Minibinder mutations against Cas_Csd1

The target is the CRISPR-associated protein Cas_Csd1 from Streptomyces.

Target sequence: MTTTQPSPAHLCGQLYATLHTLRAIGKRDRQLANDSFLDRAKRHPGPQLREHLKKAGEHLLAARTRGPKHGQAADEVFRAIADFVPPNGRFPDYLDTKSQADFASGFHSQFGKYALTHDALFR

Starting binder: SALERVKRTKASILSAGLSSREKADAFLRGLIPFLVDDDDDDDDDDERAEIVRIAKKFLRSMSAAQ

Predicted starting complex, target first:
Amino acid sequence: MTTTQPSPAHLCGQLYATLHTLRAIGKRDRQLANDSFLDRAKRHPGPQLREHLKKAGEHLLAARTRGPKHGQAADEVFRAIADFVPPNGRFPDYLDTKSQADFASGFHSQFGKYALTHDALFR
Amino acid sequence: SALERVKRTKASILSAGLSSREKADAFLRGLIPFLVDDDDDDDDDDERAEIVRIAKKFLRSMSAAQ
Repeated sequence: MTTTQPSPAHLCGQLYATLHTLRAIGKRDRQLANDSFLDRAKRHPGPQLREHLKKAGEHLLAARTRGPKHGQAADEVFRAIADFVPPNGRFPDYLDTKSQADFASGFHSQFGKYALTHDALFR
Repeated sequence: SALERVKRTKASILSAGLSSREKADAFLRGLIPFLVDDDDDDDDDDERAEIVRIAKKFLRSMSAAQ
């Protein structure tokens, strides 16, 4: 049985997936999962995560406006934000190659969970 | 300080007669401005860690509430 204590980079990847999912549910906007956006975020998670956190409330409101199922899903995703904040409260300004792999792993793992739960709402 | 502000926000939310869902939403909406603050003051490292610890504990208890 392996330890499940994720690195700060892995947490940042999970948070990015959470913010992407919230934006997708609220605005049907899937840009954050594009390769270029993901590449930028994994290299410079601090600036990217802060930018997208500033919009999280807007995306939650947009999802609630779309209807009760979208609003309910977005409420769950929005609450998950705190789960993926690094323990030291800081998002790294840049990541080395190994940490970028950790970020990507966290992103794909967490987005996979959201896709299994909320796939019909991404459209 | 940011720590005192978070503690006051938590206390205010707990006193407001909100559901667990509403408390979690209100607290997290208040937390986000702290998370996006780009002011790097190394004197705040222990404070930031304590704020995050308090926030995760509070939000977990709201998720566990019936």

All structures here are predicted, and each binding outcome is computed from them rather than measured.

1. L28V+R29A. On binder helix 2, L28 contacts target F78, R79 and I81, while R29 touches target F78 close to target R64. Predicted affinity rises. V28 keeps target F78 and I81, A29 keeps target F78, and binder D25 adds a salt bridge to target R79. Relief of repulsion with target R64 may help, though neither mutation is isolated. This mutant becomes the parent.

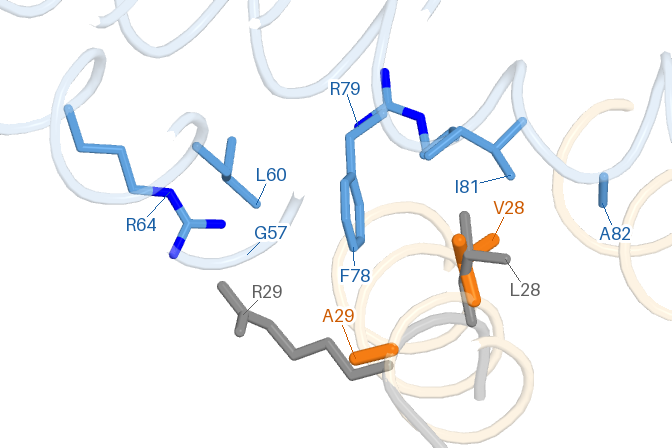
L28V+R29A near target R64, F78, R79 and I81, with old side chains gray, new ones orange and target residues blue. Only one of the repeated predictions is pictured each time, with dashes for its possible hydrogen bonds; the description keeps to bonds found in a majority of the models.

2. D25N+R48D+K56E. Binder D25 pairs with target R64 and R79; on helix 3, R48 and K56 hydrogen-bond to the target backbone at G89 and V85, respectively. The predicted loss is large. No reliable pose emerges, plausibly because the salt bridges and both donors disappear together.

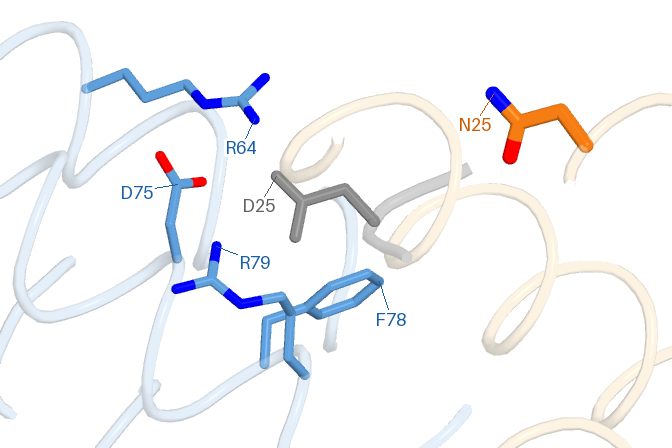
D25N overlaid on the parent's pose, beside target R64, D75 and R79.

3. L35I+L59W. Binder L35, on helix 2, rests against target L53 and V85, and L59, on helix 3, grazes target A82. Predicted affinity falls sharply. The binder's placement is uncertain, so contacts cannot show whether altered branching or added bulk is responsible.

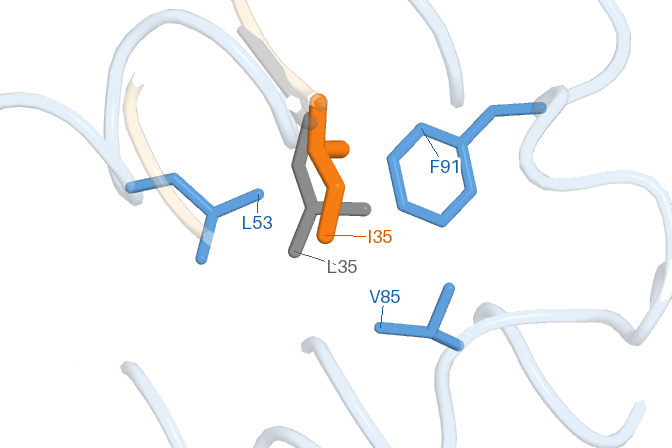
L35I beside target L53, V85 and F91.

4. V28I+A49D+K56L. Binder V28 meets target F78 and I81, A49 on helix 3 skims target P87 and N88, and K56 bonds to the backbone of target V85. A large predicted loss follows, without a dependable pose. Leucine cannot supply lysine's hydrogen bond, which may contribute.

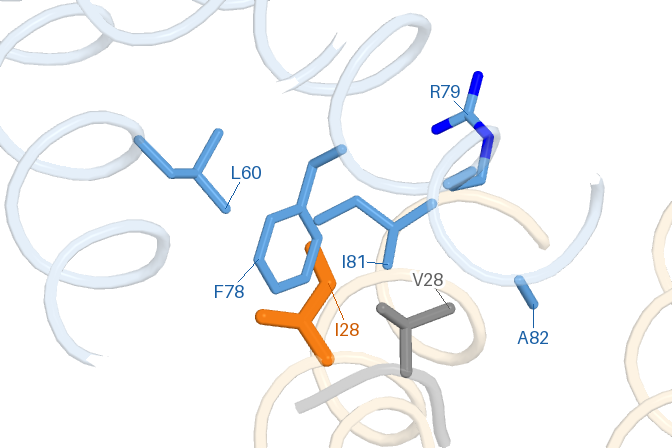
V28I overlaid on the parent's pose, near target F78, R79 and I81.

5. R21N+A24V+I32Q. Along binder helix 2, R21 and A24 lie against target R79, and I32 against target L53 and F78. Predicted affinity drops steeply. The complex has no trustworthy arrangement; polar glutamine on a hydrophobic patch is one possible cause.

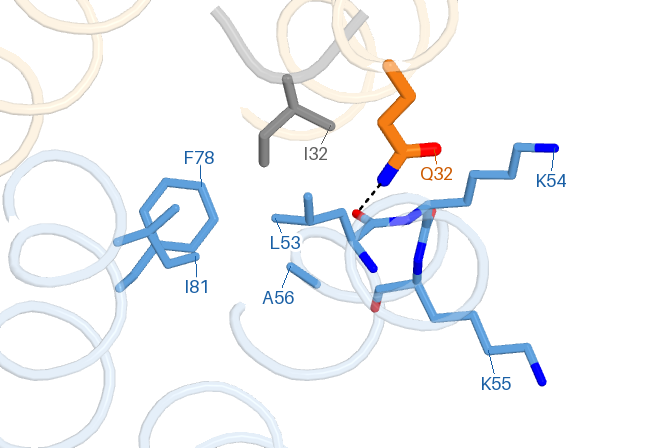
I32Q near target L53, F78 and I81.

6. R21Q+D25N+L59F. Binder R21 touches target R79, D25 bridges target R64 and R79, and L59 just reaches target A82. This mutant gives a predicted loss. Q21 retains target R79, N25 hydrogen-bonds to target D75 and R79, and F59 settles on target A82. These neutral contacts probably fail to replace the salt bridges.

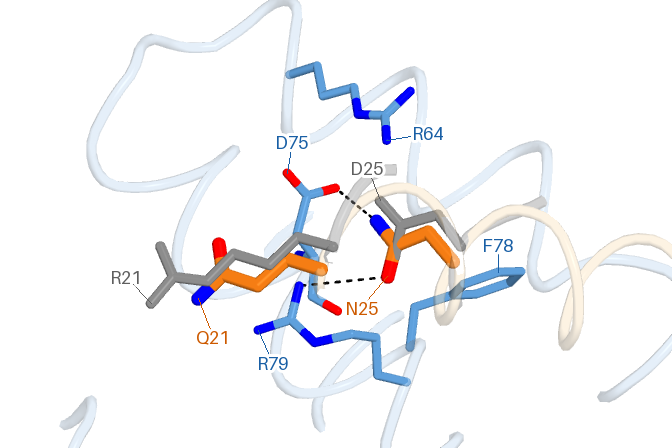
R21Q+D25N beside target R64, D75 and R79.

7. A11R+A49E+L59Y. Binder A11, on helix 1, has no stable partner; A49 brushes target P87 and N88, and L59 brushes target A82. Predicted affinity falls a long way. R11 stays unengaged, E49 meets target N88, and Y59 contacts target R79, A82 and D83, hydrogen-bonding to the backbone of the first. The added contacts leave the loss unexplained.

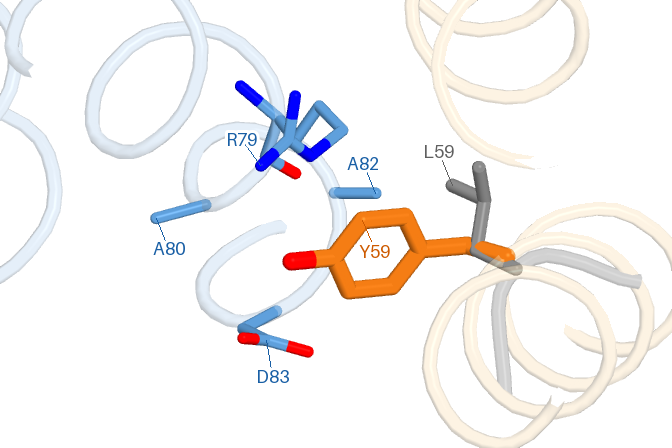
L59Y near target R79, A82 and D83.

8. A24Y+V36W+R48T. Binder A24 touches target R79, V36 on helix 2 contacts target R50, L53 and K54, and R48 bonds to the backbone of target G89. The result is a large predicted loss. With no credible pose, crowding by the rings and removal of arginine's hydrogen bond both remain candidates.

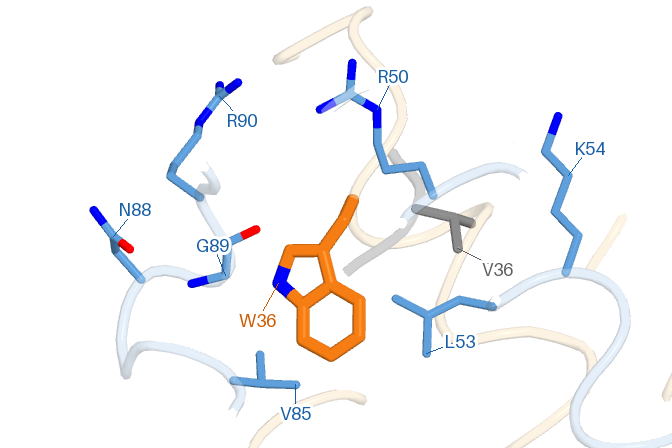
V36W near target R50, L53 and K54.

9. A24G+I32R. Binder A24 sits against target R79, and I32 against target L53 and F78. Predicted affinity falls heavily, and the binder finds no reliable position. Glycine may loosen helix 2, while arginine would bring charge to a nonpolar surface.

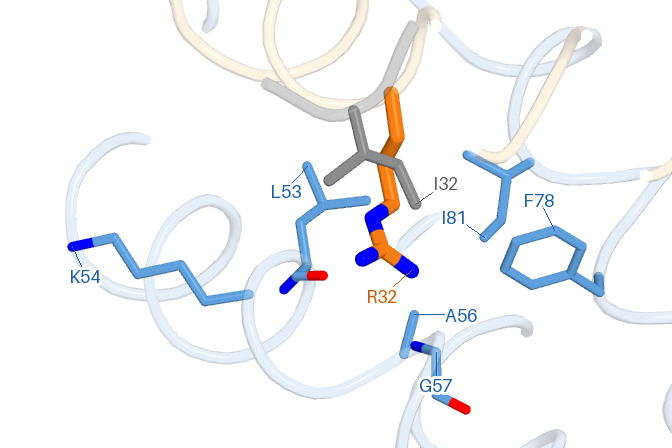
I32R overlaid on the parent's pose, near target L53, K54 and F78.

10. V36A+V52L. Binder V36 contacts target R50, L53 and K54; V52, on helix 3, contacts target V85 and P87. Predicted affinity falls. L52 adds target G89, but A36 keeps only target K54, and binder L35 loses target L53. Thinner packing around that leucine may outweigh the addition.

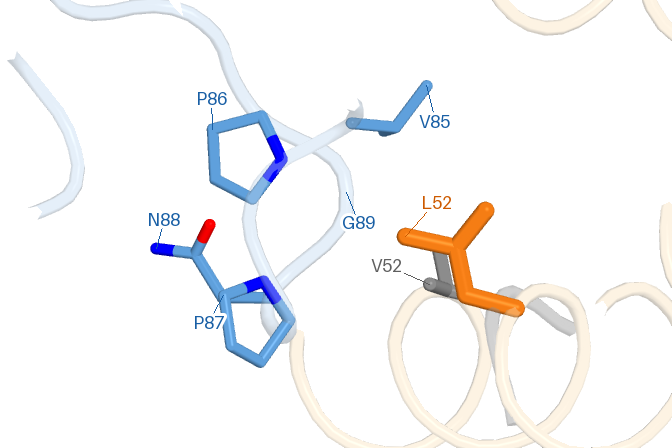
V52L beside target V85, P87 and G89.

11. V36Y+D38A. Binder V36 lies against target R50, L53 and K54, while loop residue D38 forms a salt bridge with target R50 near target D93. Predicted affinity is essentially unchanged. Y36 keeps valine's partners, and A38 hardly reaches target R50. The bridge may be worth little beside a repelling aspartate, or the mutations may offset each other. The parent is retained.

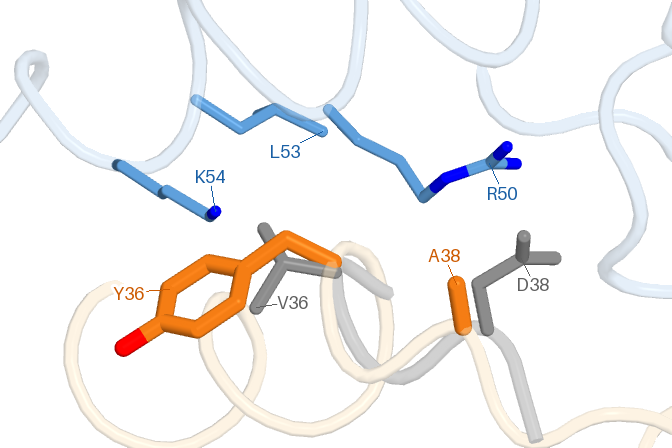
V36Y+D38A beside target R50, L53 and K54.

12. R21N+A24F. Binder R21 and A24 both lean on target R79. There is a large predicted loss. Both replacements still touch that arginine, but binder V28 loses target I81. The bulky phenylalanine may hold helix 2 away from the surface.

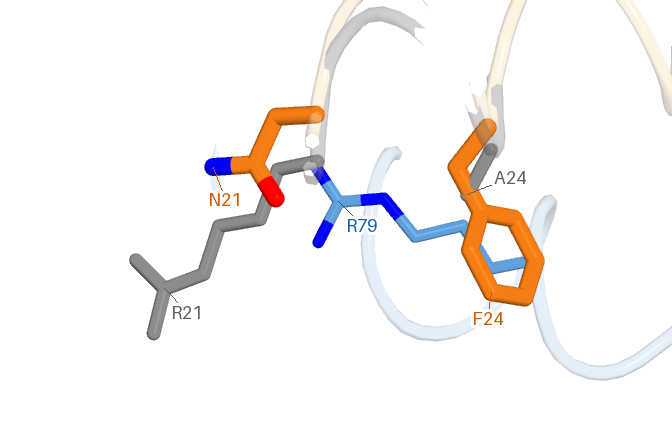
R21N+A24F beside target R79.

13. D25W+D43E+L59I. Binder D25 pairs with target R64 and R79, loop residue D43 grazes target R90, and L59 grazes target A82. Predicted affinity drops far below the parent's. The binder moves: W25 meets target L61, I59 meets target F78, R79 and A82, and E43 has no stable partner. Losing the salt bridges probably matters, as may the separation of binder V28 from target I81.

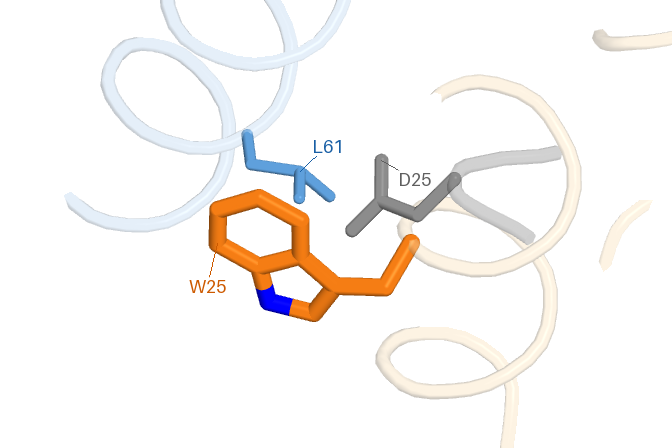
D25W near target L61, with the parent overlaid on the mutant's pose.

14. D25E+V28R+D38H. Binder D25 bridges target R64 and R79, V28 contacts target F78 and I81, and D38 pairs with target R50. The predicted loss is severe. In a shifted pose, E25 bridges only target R64, R28 pairs with target D75 but leaves target I81, and H38 disengages. A long, charged side chain seems poorly suited to valine's hydrophobic site.

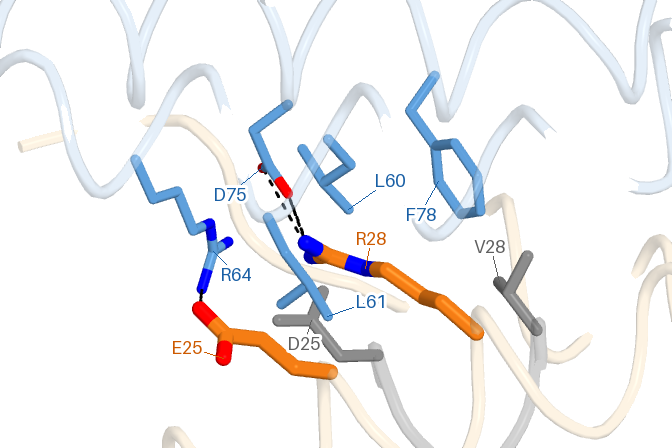
D25E+V28R near target R64, D75 and F78, with the parent overlaid on the mutant's pose.

15. A16S+A29F+D39P. Binder A29 touches target F78, while loop residues A16 and D39 have no lasting target contacts. This brings a predicted gain. F29 spans target G57, L60 and F78, P39 meets target R90, and S16 remains free, although binder I32 loses target L53. Broader hydrophobic packing and the new loop contact could both contribute. This mutant becomes the parent.

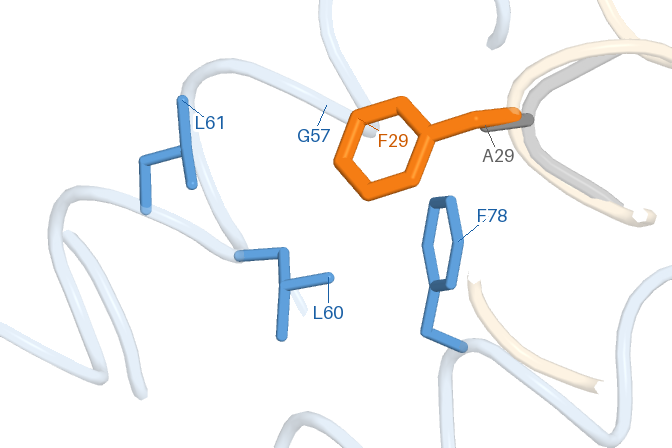
A29F among target G57, L60, L61 and F78.

16. D25E+V28R. Binder D25 still pairs with target R64 and R79, and V28 rests on target F78 and I81. Predicted affinity falls sharply. The binder shifts, with R28 bridging target D75 near the like charges of target R64 and R79. Binder R21, A24 and E25 all lose target R79. Since binder D38 is intact, this pair could also account for the loss in mutant 14.

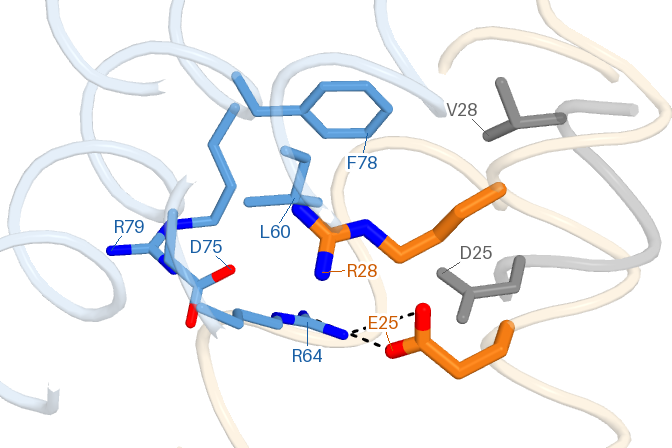
D25E+V28R near target R64, D75, F78 and R79, with the parent overlaid on the mutant's pose.

17. A24G+V28R+D43V. Binder A24 touches target R79, V28 contacts target F78 and I81, and D43 lacks a steady partner. A predicted loss results. G24 disengages, R28 trades target I81 for a hydrogen bond to the backbone of target R79, and V43 makes a backbone hydrogen bond with target R90. Lost packing and repulsion between arginines likely outweigh these bonds.

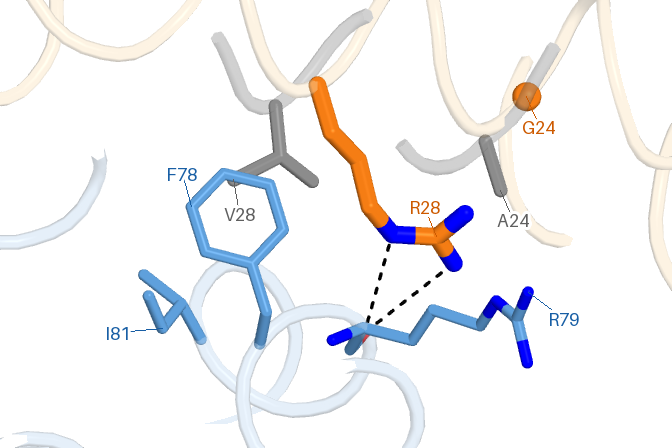
A24G+V28R beside target F78, R79 and I81.

18. V28I+V36E+D41Q. Binder V28 meets target F78 and I81, V36 meets target R50, L53 and K54, and loop residue D41 has a backbone hydrogen bond with target R90. Predicted affinity falls. I28 exchanges target I81 for R79, E36 retains only target K54, and Q41 detaches. Binder L35 also loses target L53, suggesting, as in mutant 10, that nonpolar coverage matters here.

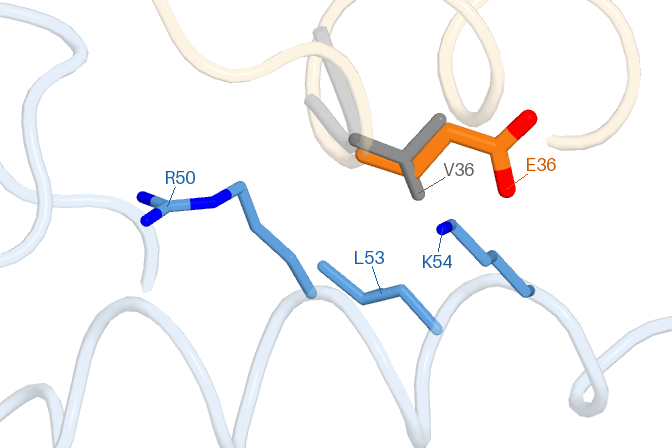
V36E beside target R50, L53 and K54.

Mutant 15 has the best predicted affinity overall and carries A16S+L28V+R29F+D39P relative to the start. Its interface is modelled with confidence.

Final binder: SALERVKRTKASILSSGLSSREKADAFVFGLIPFLVDDPDDDDDDDERAEIVRIAKKFLRSMSAAQ

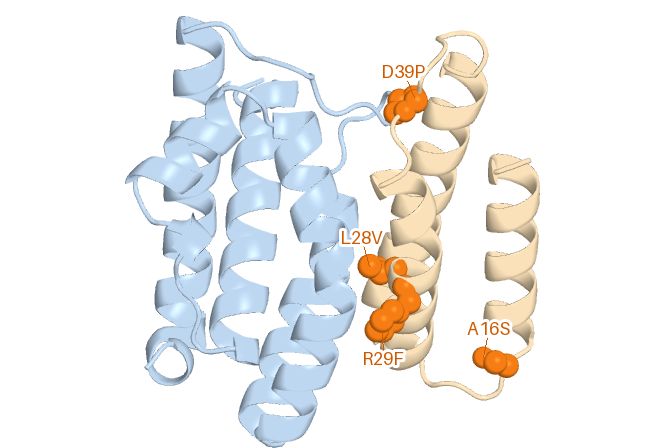
The final complex, with the target pale blue, the binder pale orange and side chains that differ from the start as orange spheres.

The predictions favor a hydrophobic face on binder helix 2: compact V28 against target F78 and I81, aromatic F29 across target G57, L60 and F78, and nonpolar I32, L35 and V36 covering target F78, V85 and L53. Tyrosine also appears tolerated at binder position 36. Beside this face, they favor small A24 against target R79 and acidic D25 between target R64 and R79.

On binder helix 3, the favored design keeps V52 against target V85 and P87, with R48 and K56 donating hydrogen bonds to the target backbone. Binder P39, D41, D42 and D45 gather around target R90.

Predicted losses accompany arginine at binder position 28, polar or charged residues at 32, glycine or added bulk at 24, alanine, glutamate or tryptophan at 36, and every replacement tried at 25, 48, 56 and 59. Because mutations always come in combination, these preferences for individual positions remain inferences.